# Interface variants of a minibinder against an AcrR family regulator

The starting design was a 65-residue helical minibinder, modelled against a largely helical surface of an AcrR family DNA-binding transcriptional regulator from Eubacterium.

Target sequence: MAEKTEIRELLLEKAKISFYEKGYQKTSFEYLANECGVTKPTISYYFKNKVNLANEVYSRYISTIRKLISERIMITYGTQDFLTVSAVQIRMLLEMYHQDKNAYRFYHELINCGFTSFSVEPSLNYNRLIHQQYHLDIDENIDEVQLLTYAIRGAATSLVVAFFDGNLNCTYEQFMKYRLTIVFKIMNLPETKIEQILEDADKIIQDLNFKIKPYFQIV

Starting binder sequence: MKWDDMTQEQKEKVSREGIREYLKDDGDASEEFIDQLVIFVVDVLDISPDSTVAKILDALFYGGL

Computed backbone of the complex, before any changes:
Amino acid sequence: MAEKTEIRELLLEKAKISFYEKGYQKTSFEYLANECGVTKPTISYYFKNKVNLANEVYSRYISTIRKLISERIMITYGTQDFLTVSAVQIRMLLEMYHQDKNAYRFYHELINCGFTSFSVEPSLNYNRLIHQQYHLDIDENIDEVQLLTYAIRGAATSLVVAFFDGNLNCTYEQFMKYRLTIVFKIMNLPETKIEQILEDADKIIQDLNFKIKPYFQIV
Amino acid sequence: MKWDDMTQEQKEKVSREGIREYLKDDGDASEEFIDQLVIFVVDVLDISPDSTVAKILDALFYGGL
């Protein structure tokens, strides 16, 4: 029990380092087995395949970053608007990809592996909470929140990849503003609310001075 | 007991217990952060964590736009 937990956590740590340093494609179970002093069947026992291991590495660094940002905001300002916290989290994650090519390479390769490895369920729950909190008009004859969740995921992913691949004719600042604005518009937020959220997020980022560090870290 | 039938104090207690359980394996969250998450669940969202507080916190930490 404790030894199996230690081995699983060691595998995750070594995988994170390798995914950052070499990327998803160049990381193999053979390499990780050697790094951890275990066999390939041991890795397959814990993670089944490489994309599942990568998804857990991704999910863990996302959660760690979002928890840290949420904590810093809430301790400093008290409880804040849910969308304002999200705007700060999104901006800081995208800033990490903008500043750190290794972090972006892992994300990009994971998207391109042809695997829809990311569960939609947390994003769906997020959007249900937003619609309840803001009393947004939705078509109750269909599960419009589900439809919006998939639309947002598609738009967001496409814009990020298009920008970082060099396919868009805009500055990073223009891209970032549009990336946030279009998602809030898909959610049917009023334009004045969107402007308020973006202004509040900008001030928070200036005030709290988050730092981007190697190996998928924001501090 | 249904969420809407709970007092403020009861809502805070149930939410705090769920938040502590959720965060127990993710390192030591500060008491200040836990206090703010309780406020967020009870006063901002005011929606039942009737299945688990985990759904709300999963949305905050793993969901997104």
């Amino acid at each position: 029990m404790a030894e199996k937990t230690e081995i699983r956590e060691l595998l995750l740590e070594k995988a994170k380092i390798s995914f950052y340093e070499k990327g998803y494609q160049k990381t193999s179970f053979e390499y990780l087995a050697n790094e951890c002093g275990v066999t390939k069947p041991t890795i397959s026992y814990y993670f089944k395949n490489k994309v599942n291991l990568a998804n857990e590495v991704y999910s863990r660094y996302i959660s760690t970053i979002r928890k840290l940002i949420s904590e810093r905001i809430m301790i400093t300002y008290g409880t804040q608007d849910f969308l304002t916290v999200s705007a700060v989290q999104i901006r800081m994650l995208l800033e990490m990809y903008h500043q750190d090519k290794n972090a972006y390479r892992f994300y990009h390769e994971l998207i391109n592996c042809g695997f829809t490895s990311f569960s939609v369920e947390p994003s769906l729950n997020y959007n249900r909470l937003i619609h309840q909190q803001y009393h947004l008009d939705i078509d109750e004859n269909i599960d419009e929140v589900q439809l919006l969740t998939y639309a947002i995921r598609g738009a967001a992913t496409s814009l990020v990849v298009a920008f970082f691949d060099g396919n868009l004719n805009c500055t990073y600042e223009q891209f970032m503003k549009y990336r946030l604005t279009i998602v809030f518009k898909i959610m049917n937020l009023p334009e004045t609310k969107i402007e308020q959220i973006l202004e509040d997020a900008d001030k928070i980022i200036q005030d709290l001075n988050f730092k981007i560090k190697p190996y998928f870290q924001i501090v | 007991m249904k969420w809407d039938d709970m007092t403020q104090e009861q809502k805070e207690k149930v939410s705090r217990e769920g938040i502590r359980e959720y965060l127990k394996d993710d390192g030591d969250a500060s008491e200040e952060f836990i206090d703010q998450l309780v406020i967020f669940v009870v006063d901002v969202l005011d929606i039942s964590p009737d299945s688990t507080v985990a759904k709300i916190l999963d949305a905050l930490f793993y969901g997104g736009l």

The binder's second helix laid F33, Q36, L37 and F40 along the target stretch from S70 to F82. From its third helix, F61 rested on target K67, which also formed a salt bridge with binder D26, while Y62 sat among target S59, S63 and P122. The terminal L65 reached a mostly hydrophobic pocket around target Y126, I152 and V183. All structures, and every gain, loss or neutral effect described here, were computed rather than measured.

## 1. F33E+Y62Q

With F33E+Y62Q, the modelled interface deteriorated sharply. F33 had covered target S70, E71 and M74, and Y62 had combined ring packing with a hydrogen bond to target S63. The variant could not be placed reliably, so its contacts were unknown. Loss of aromatic surface and a negative charge near target E71 were plausible causes, but the mutations were not separated.

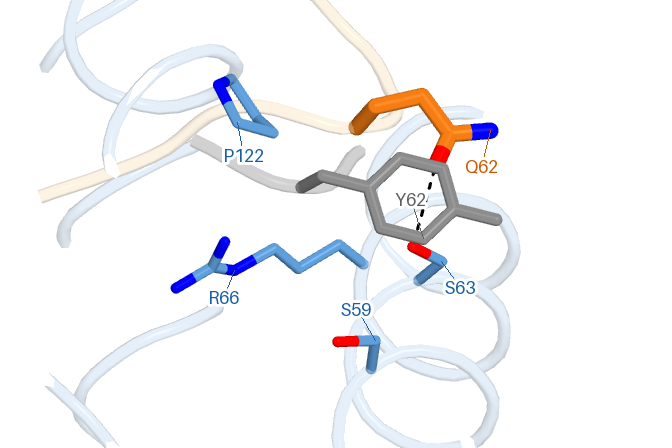
Binder Y62Q beside target S59, S63, R66 and P122, with the old side chain in gray, the new one in orange and target residues in blue. Here and below, any dashes link polar atoms that lie close in one sampled model; the discussion ignores those that don't recur across predictions.

## 2. L65W

L65W left the modelled interface essentially unchanged. At the binder's C-terminus, tryptophan kept the pocket contacts of leucine, extended to target L83 and I90, and hydrogen-bonded to target N127. Elsewhere, binder F40 gained contact with target M74, while the Y62 backbone lost its bond to target R66. The pocket appeared to accept a larger residue without net benefit, and the mutation was not kept.

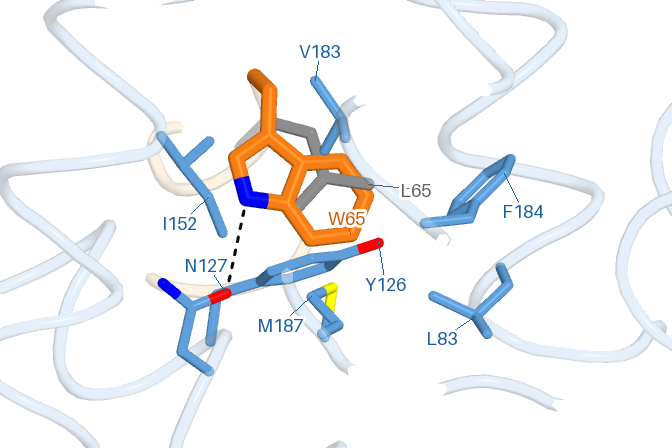
Binder L65W among target L83, Y126, N127, I152, V183, F184 and M187.

## 3. E32F+I39L

The second-helix pair E32F+I39L made the modelled interface deteriorate. Phenylalanine at position 32 lay against target I75, as glutamate had, and found no new partner. I39 had grazed target T79, whereas leucine made no lasting contact, and the backbone bond from binder Q36 to T79 disappeared. The added hydrophobic surface apparently did not compensate for these losses.

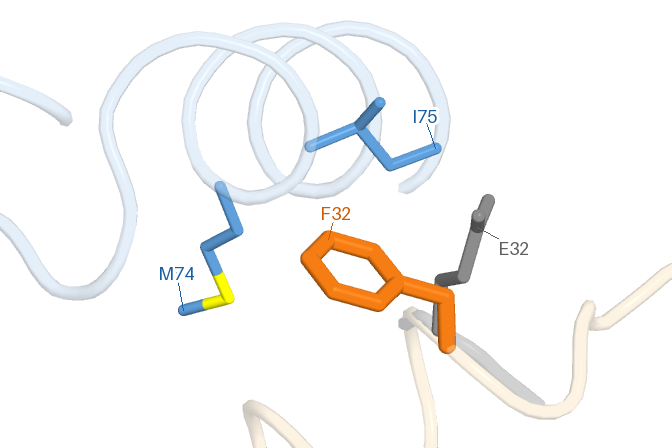
Binder E32F next to target M74 and I75.

## 4. Q36A+V41A

When Q36A+V41A was introduced, the modelled interface deteriorated. Q36 had touched target M74 and G78 and hydrogen-bonded to both the side chain and backbone of target T79; alanine retained only M74. Position 41, also in the second helix, had no stable target contact in either form. The lost bonds offered the simplest explanation, although V41A could have affected the binder's own packing.

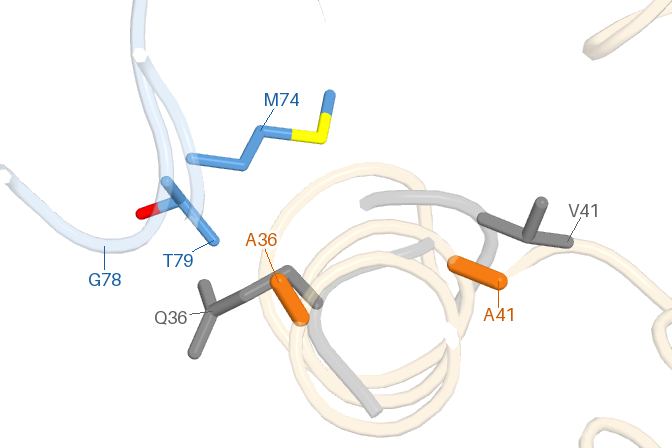
Binder Q36A+V41A with target M74, G78 and T79.

## 5. D26R+F40W

D26R+F40W produced no appreciable change in the modelled interface. Reversing the charge at loop position 26 removed the salt bridge to target K67, although the binder's D28 backbone gained a hydrogen bond to that lysine. W40 kept the contacts with target T79 and F82 and added M74, while binder Q36 lost its backbone bond to T79. Gains and losses may have cancelled, and neither mutation was retained.

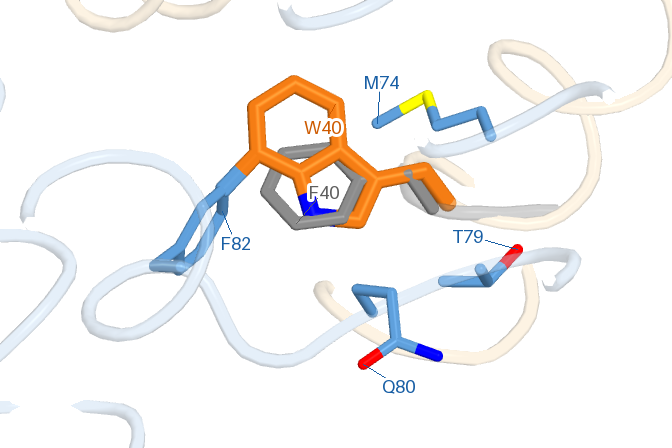
Binder F40W near target M74, T79, Q80 and F82.

## 6. F61Q

F61Q alone caused the modelled interface to deteriorate severely. The third-helix phenylalanine had rested against target K67, and no dependable binding arrangement emerged with glutamine. An aromatic ring suits the long hydrocarbon portion of lysine, but that contact hardly explained so large an effect, so F61 may also have supported the binder's fold. The starting sequence remained the working design.

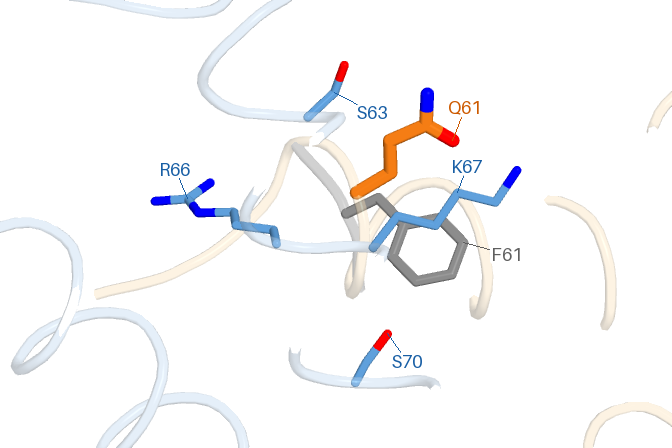
Binder F61Q with target S63, R66, K67 and S70.

## 7. Y22F+F33W

With Y22F+F33W, the modelled interface improved, and this variant became the working design. In the first helix, F22 settled against target K67, which tyrosine had only brushed. W33 preserved contact with target S70, E71 and M74, added K67 and I75, and hydrogen-bonded to S70. Binder L60, F61 and G63 also gained contacts, while V44 loosened from target T79. A broader ring with a hydrogen-bond donor plausibly suited this partly polar patch, though neither mutation was tested alone.

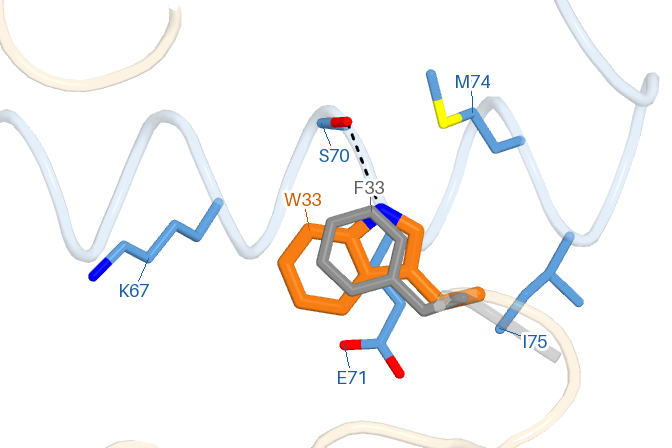
Binder F33W against target K67, S70, E71, M74 and I75.

## 8. V44K

V44K improved the modelled interface and was carried forward. Late in the second helix, valine had only skimmed target T79 and Q133. After the mutation, the backbones of binder K44 and D46 hydrogen-bonded to Q133, and binder I39 and F40 gained packing on target T79 and M74, respectively. Some contacts lapsed, including the bond from binder Q36 to T79. Because the new bonds involved the backbone, the benefit may have come from a small shift of the helix rather than from charge.

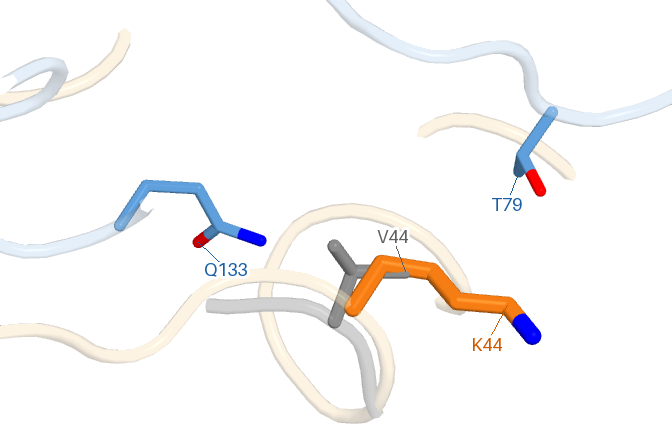
Binder V44K with target T79 and Q133.

## 9. W33N

After W33N, the modelled interface deteriorated greatly. Tryptophan had spanned target K67, S70, E71 and M74 while bonding to S70, and the asparagine variant had no trustworthy placement. Asparagine can also donate a hydrogen bond, so the result suggested that the ring's reach and packing surface were important here.

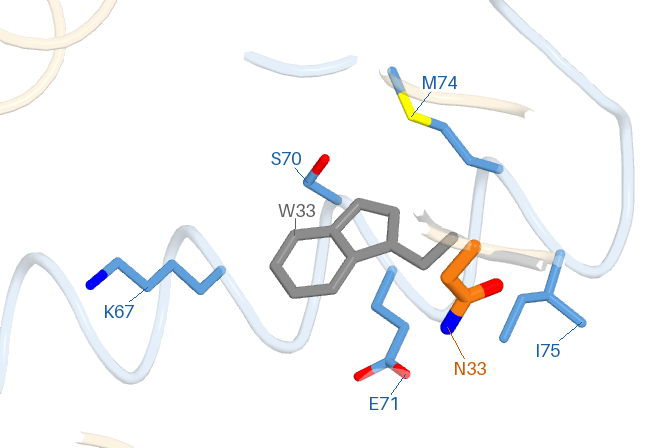
Binder W33N, laid onto the earlier design's pose, with target K67, S70, E71, M74 and I75.

## 10. W33D+S48I

W33D+S48I led to a steep deterioration of the modelled interface. Aspartate removed the ring at position 33 and introduced a negative charge where the binder had faced target E71. Loop residue S48 had made only marginal contact with target Q132. The new contacts could not be established. The W33N result made ring loss the likelier cause, without excluding a contribution from S48I.

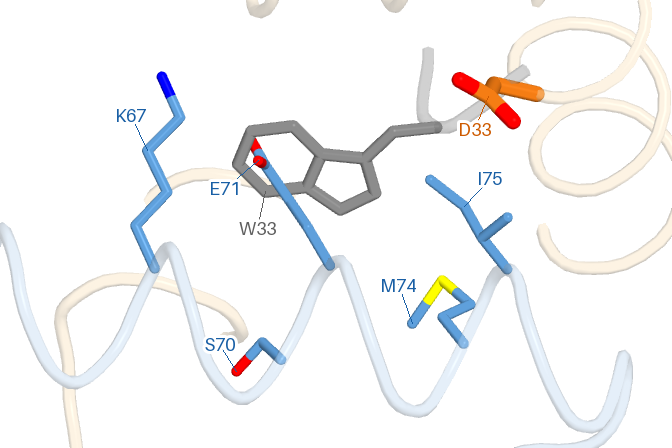
Binder W33D beside target K67, S70, E71, M74 and I75.

## 11. Y62I+G63Q

The adjacent mutations Y62I+G63Q made the modelled interface deteriorate drastically. Y62 had lain against target S59, S63 and P122, and the G63 backbone had bonded to target R66. No reliable complex was predicted for the variant. Isoleucine lacks the flat ring of tyrosine, and glutamine restricts backbone shapes open to glycine, so either could have disturbed the junction of the third helix and the tail.

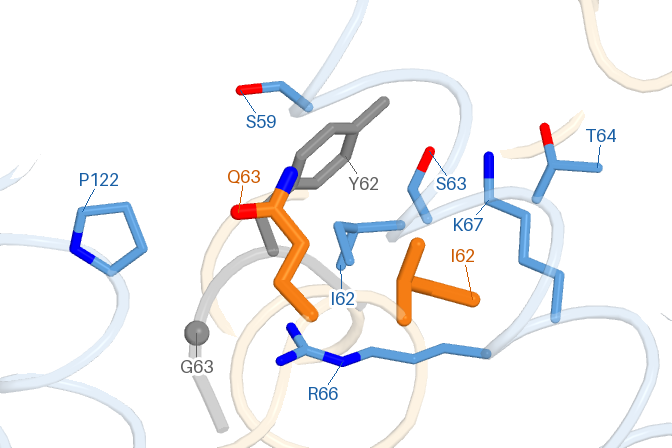
Binder Y62I+G63Q, laid onto the earlier design's pose, with target residues including S59, S63, R66 and P122.

## 12. F22Y+L65N

F22Y+L65N improved the modelled interface and gave the new working design. The restored Y22 again only brushed target K67. N65 gave up target F184 and M187 but kept Y126, I152, V183 and the backbone bond to R179, and added a hydrogen bond to N127. Binder K44 also gained packing on target F82 and a side-chain bond to Q133. Asparagine may have suited the polar part of the pocket, but W65 had bonded to N127 without benefit, so that bond alone was an incomplete explanation. Neither mutation was isolated.

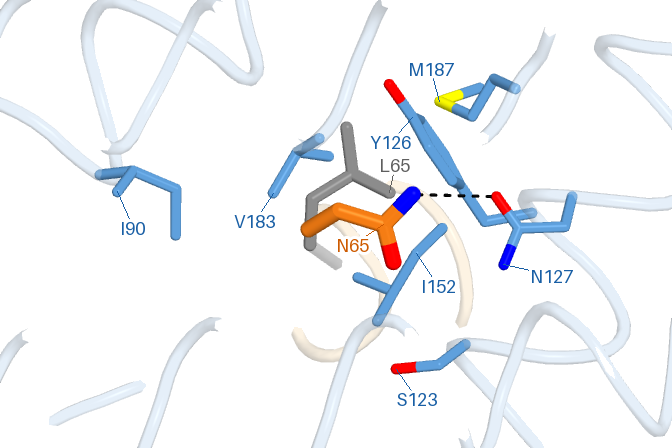
Binder L65N among target I90, S123, Y126, N127, I152, V183 and M187.

## 13. W33F+N65S

Under W33F+N65S, the modelled interface deteriorated substantially. F33 touched target S70, E71 and M74 but lost K67, I75 and the hydrogen bond to S70. S65 kept only the backbone bond to target R179, apparently being too short to fill the pocket or reach N127. Binder K44 and I47 also lost contacts with target Q133. Both mutated sites gave up packing and hydrogen bonding, so the effect could not be assigned to either.

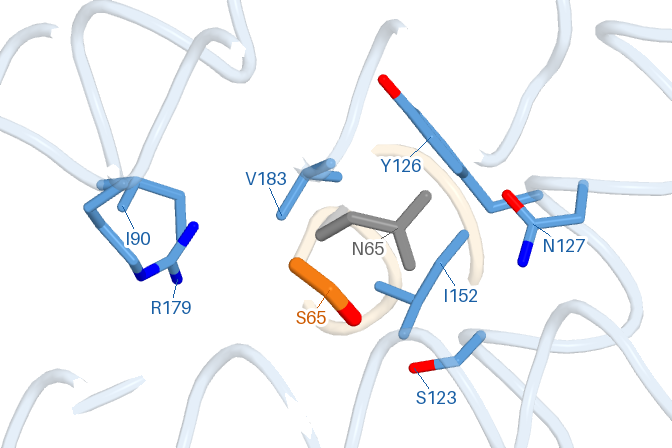
Binder N65S with target residues including Y126, N127, I152, R179 and V183.

## 14. G63I

G63I brought a large deterioration in the modelled interface. The backbone bond from this tail position switched from target S123 to R66, and isoleucine added packing on target Y126. Farther away, binder W33 lost target I75, and K44 lost its F82 contact and side-chain bond to Q133, although other contacts formed. A branched residue probably constrained the turn after the third helix and altered how the binder sat.

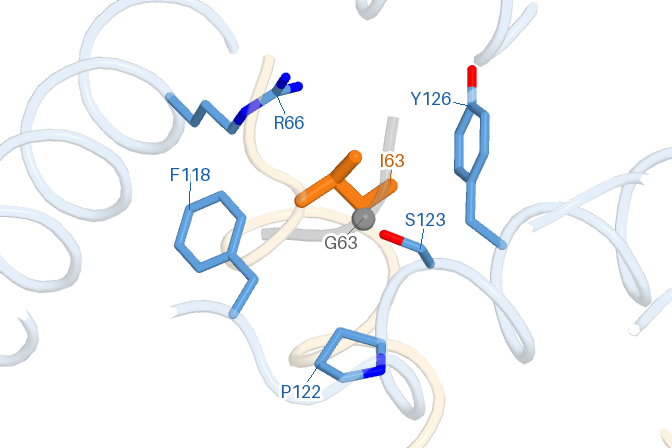
Binder G63I near target R66, F118, P122, S123 and Y126.

## 15. K44Q

With K44Q, the modelled interface deteriorated. Lysine had leaned on target F82 and used its side chain to bond to Q133. Glutamine instead bonded to the backbone of F82 and held Q133 through its own backbone. The longer lysine seemed better able to combine nonpolar packing with a polar contact at its tip, and it was retained.

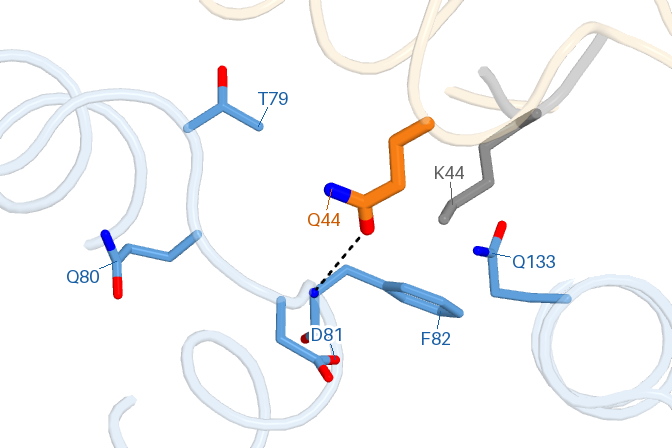
Binder K44Q, with the old binder laid onto the new pose, beside target T79, Q80, D81, F82 and Q133.

## 16. L60D+Y62V

The third-helix pair L60D+Y62V caused the modelled interface to deteriorate heavily. D60 still touched target F82 but lost the backbone bond to Q89 and set a charge against a hydrophobic surface. V62 retained target P122 while losing S59 and S63, including the hydrogen bond. Either the poorly matched charge or the missing ring could have accounted for the decline.

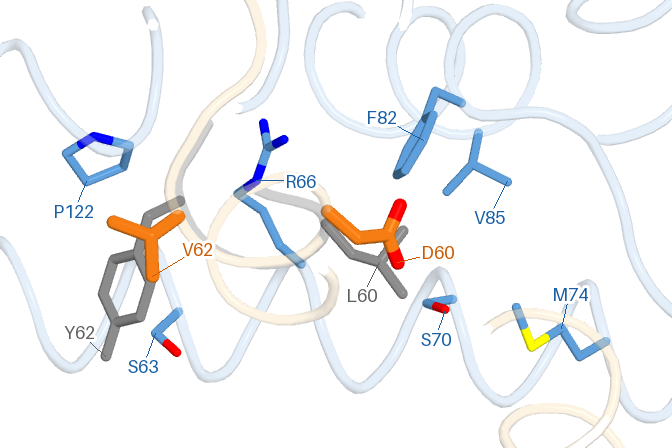
Binder L60D+Y62V with target residues including S63, R66, F82, V85 and P122.

## The resulting design and the target's preferences

Variant 12 was the best design overall, with a confidently predicted interface that was greatly improved over the start. It carried F33W+V44K+L65N, position 22 having returned to tyrosine.

Final binder sequence: MKWDDMTQEQKEKVSREGIREYLKDDGDASEEWIDQLVIFVVDKLDISPDSTVAKILDALFYGGN

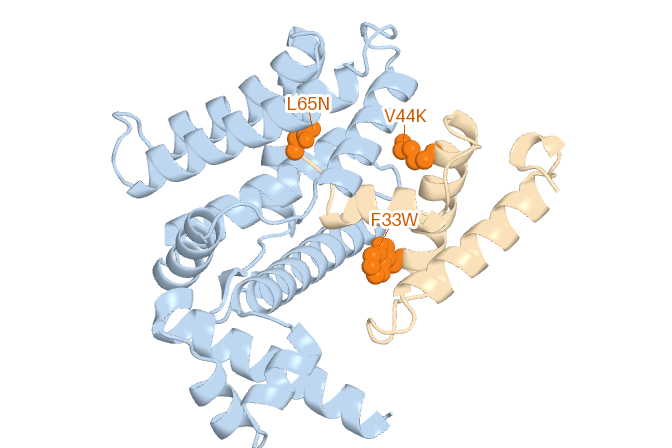
The whole final complex, with the target in pale blue, the binder in pale orange and side chains that differ from the start as orange spheres.

Along the binder's second helix, the predictions favored a large aromatic residue at position 33, with tryptophan covering the target's K67 to I75 patch and bonding to S70. They supported keeping glutamine at 36 and an aromatic residue at 40 near target M74, and preferred lysine to valine or glutamine at 44, between target F82 and Q133. In the third helix, they favored hydrophobic L60 against target F82, F61 against K67, and Y62 bonded to S63. The tail fared best with glycine at 63 and a residue at 65 long enough to reach target Y126, I152 and V183, with asparagine also engaging N127.

The predictions argued against small or polar replacements for the rings at binder positions 33, 61 and 62, bulk at 63, an acid at 60, and truncation at 36 or 65, although the evidence at 36, 60, 62 and 65 came from paired mutations. Variants with larger aromatic residues at 32, 40 or 65 showed no predicted advantage.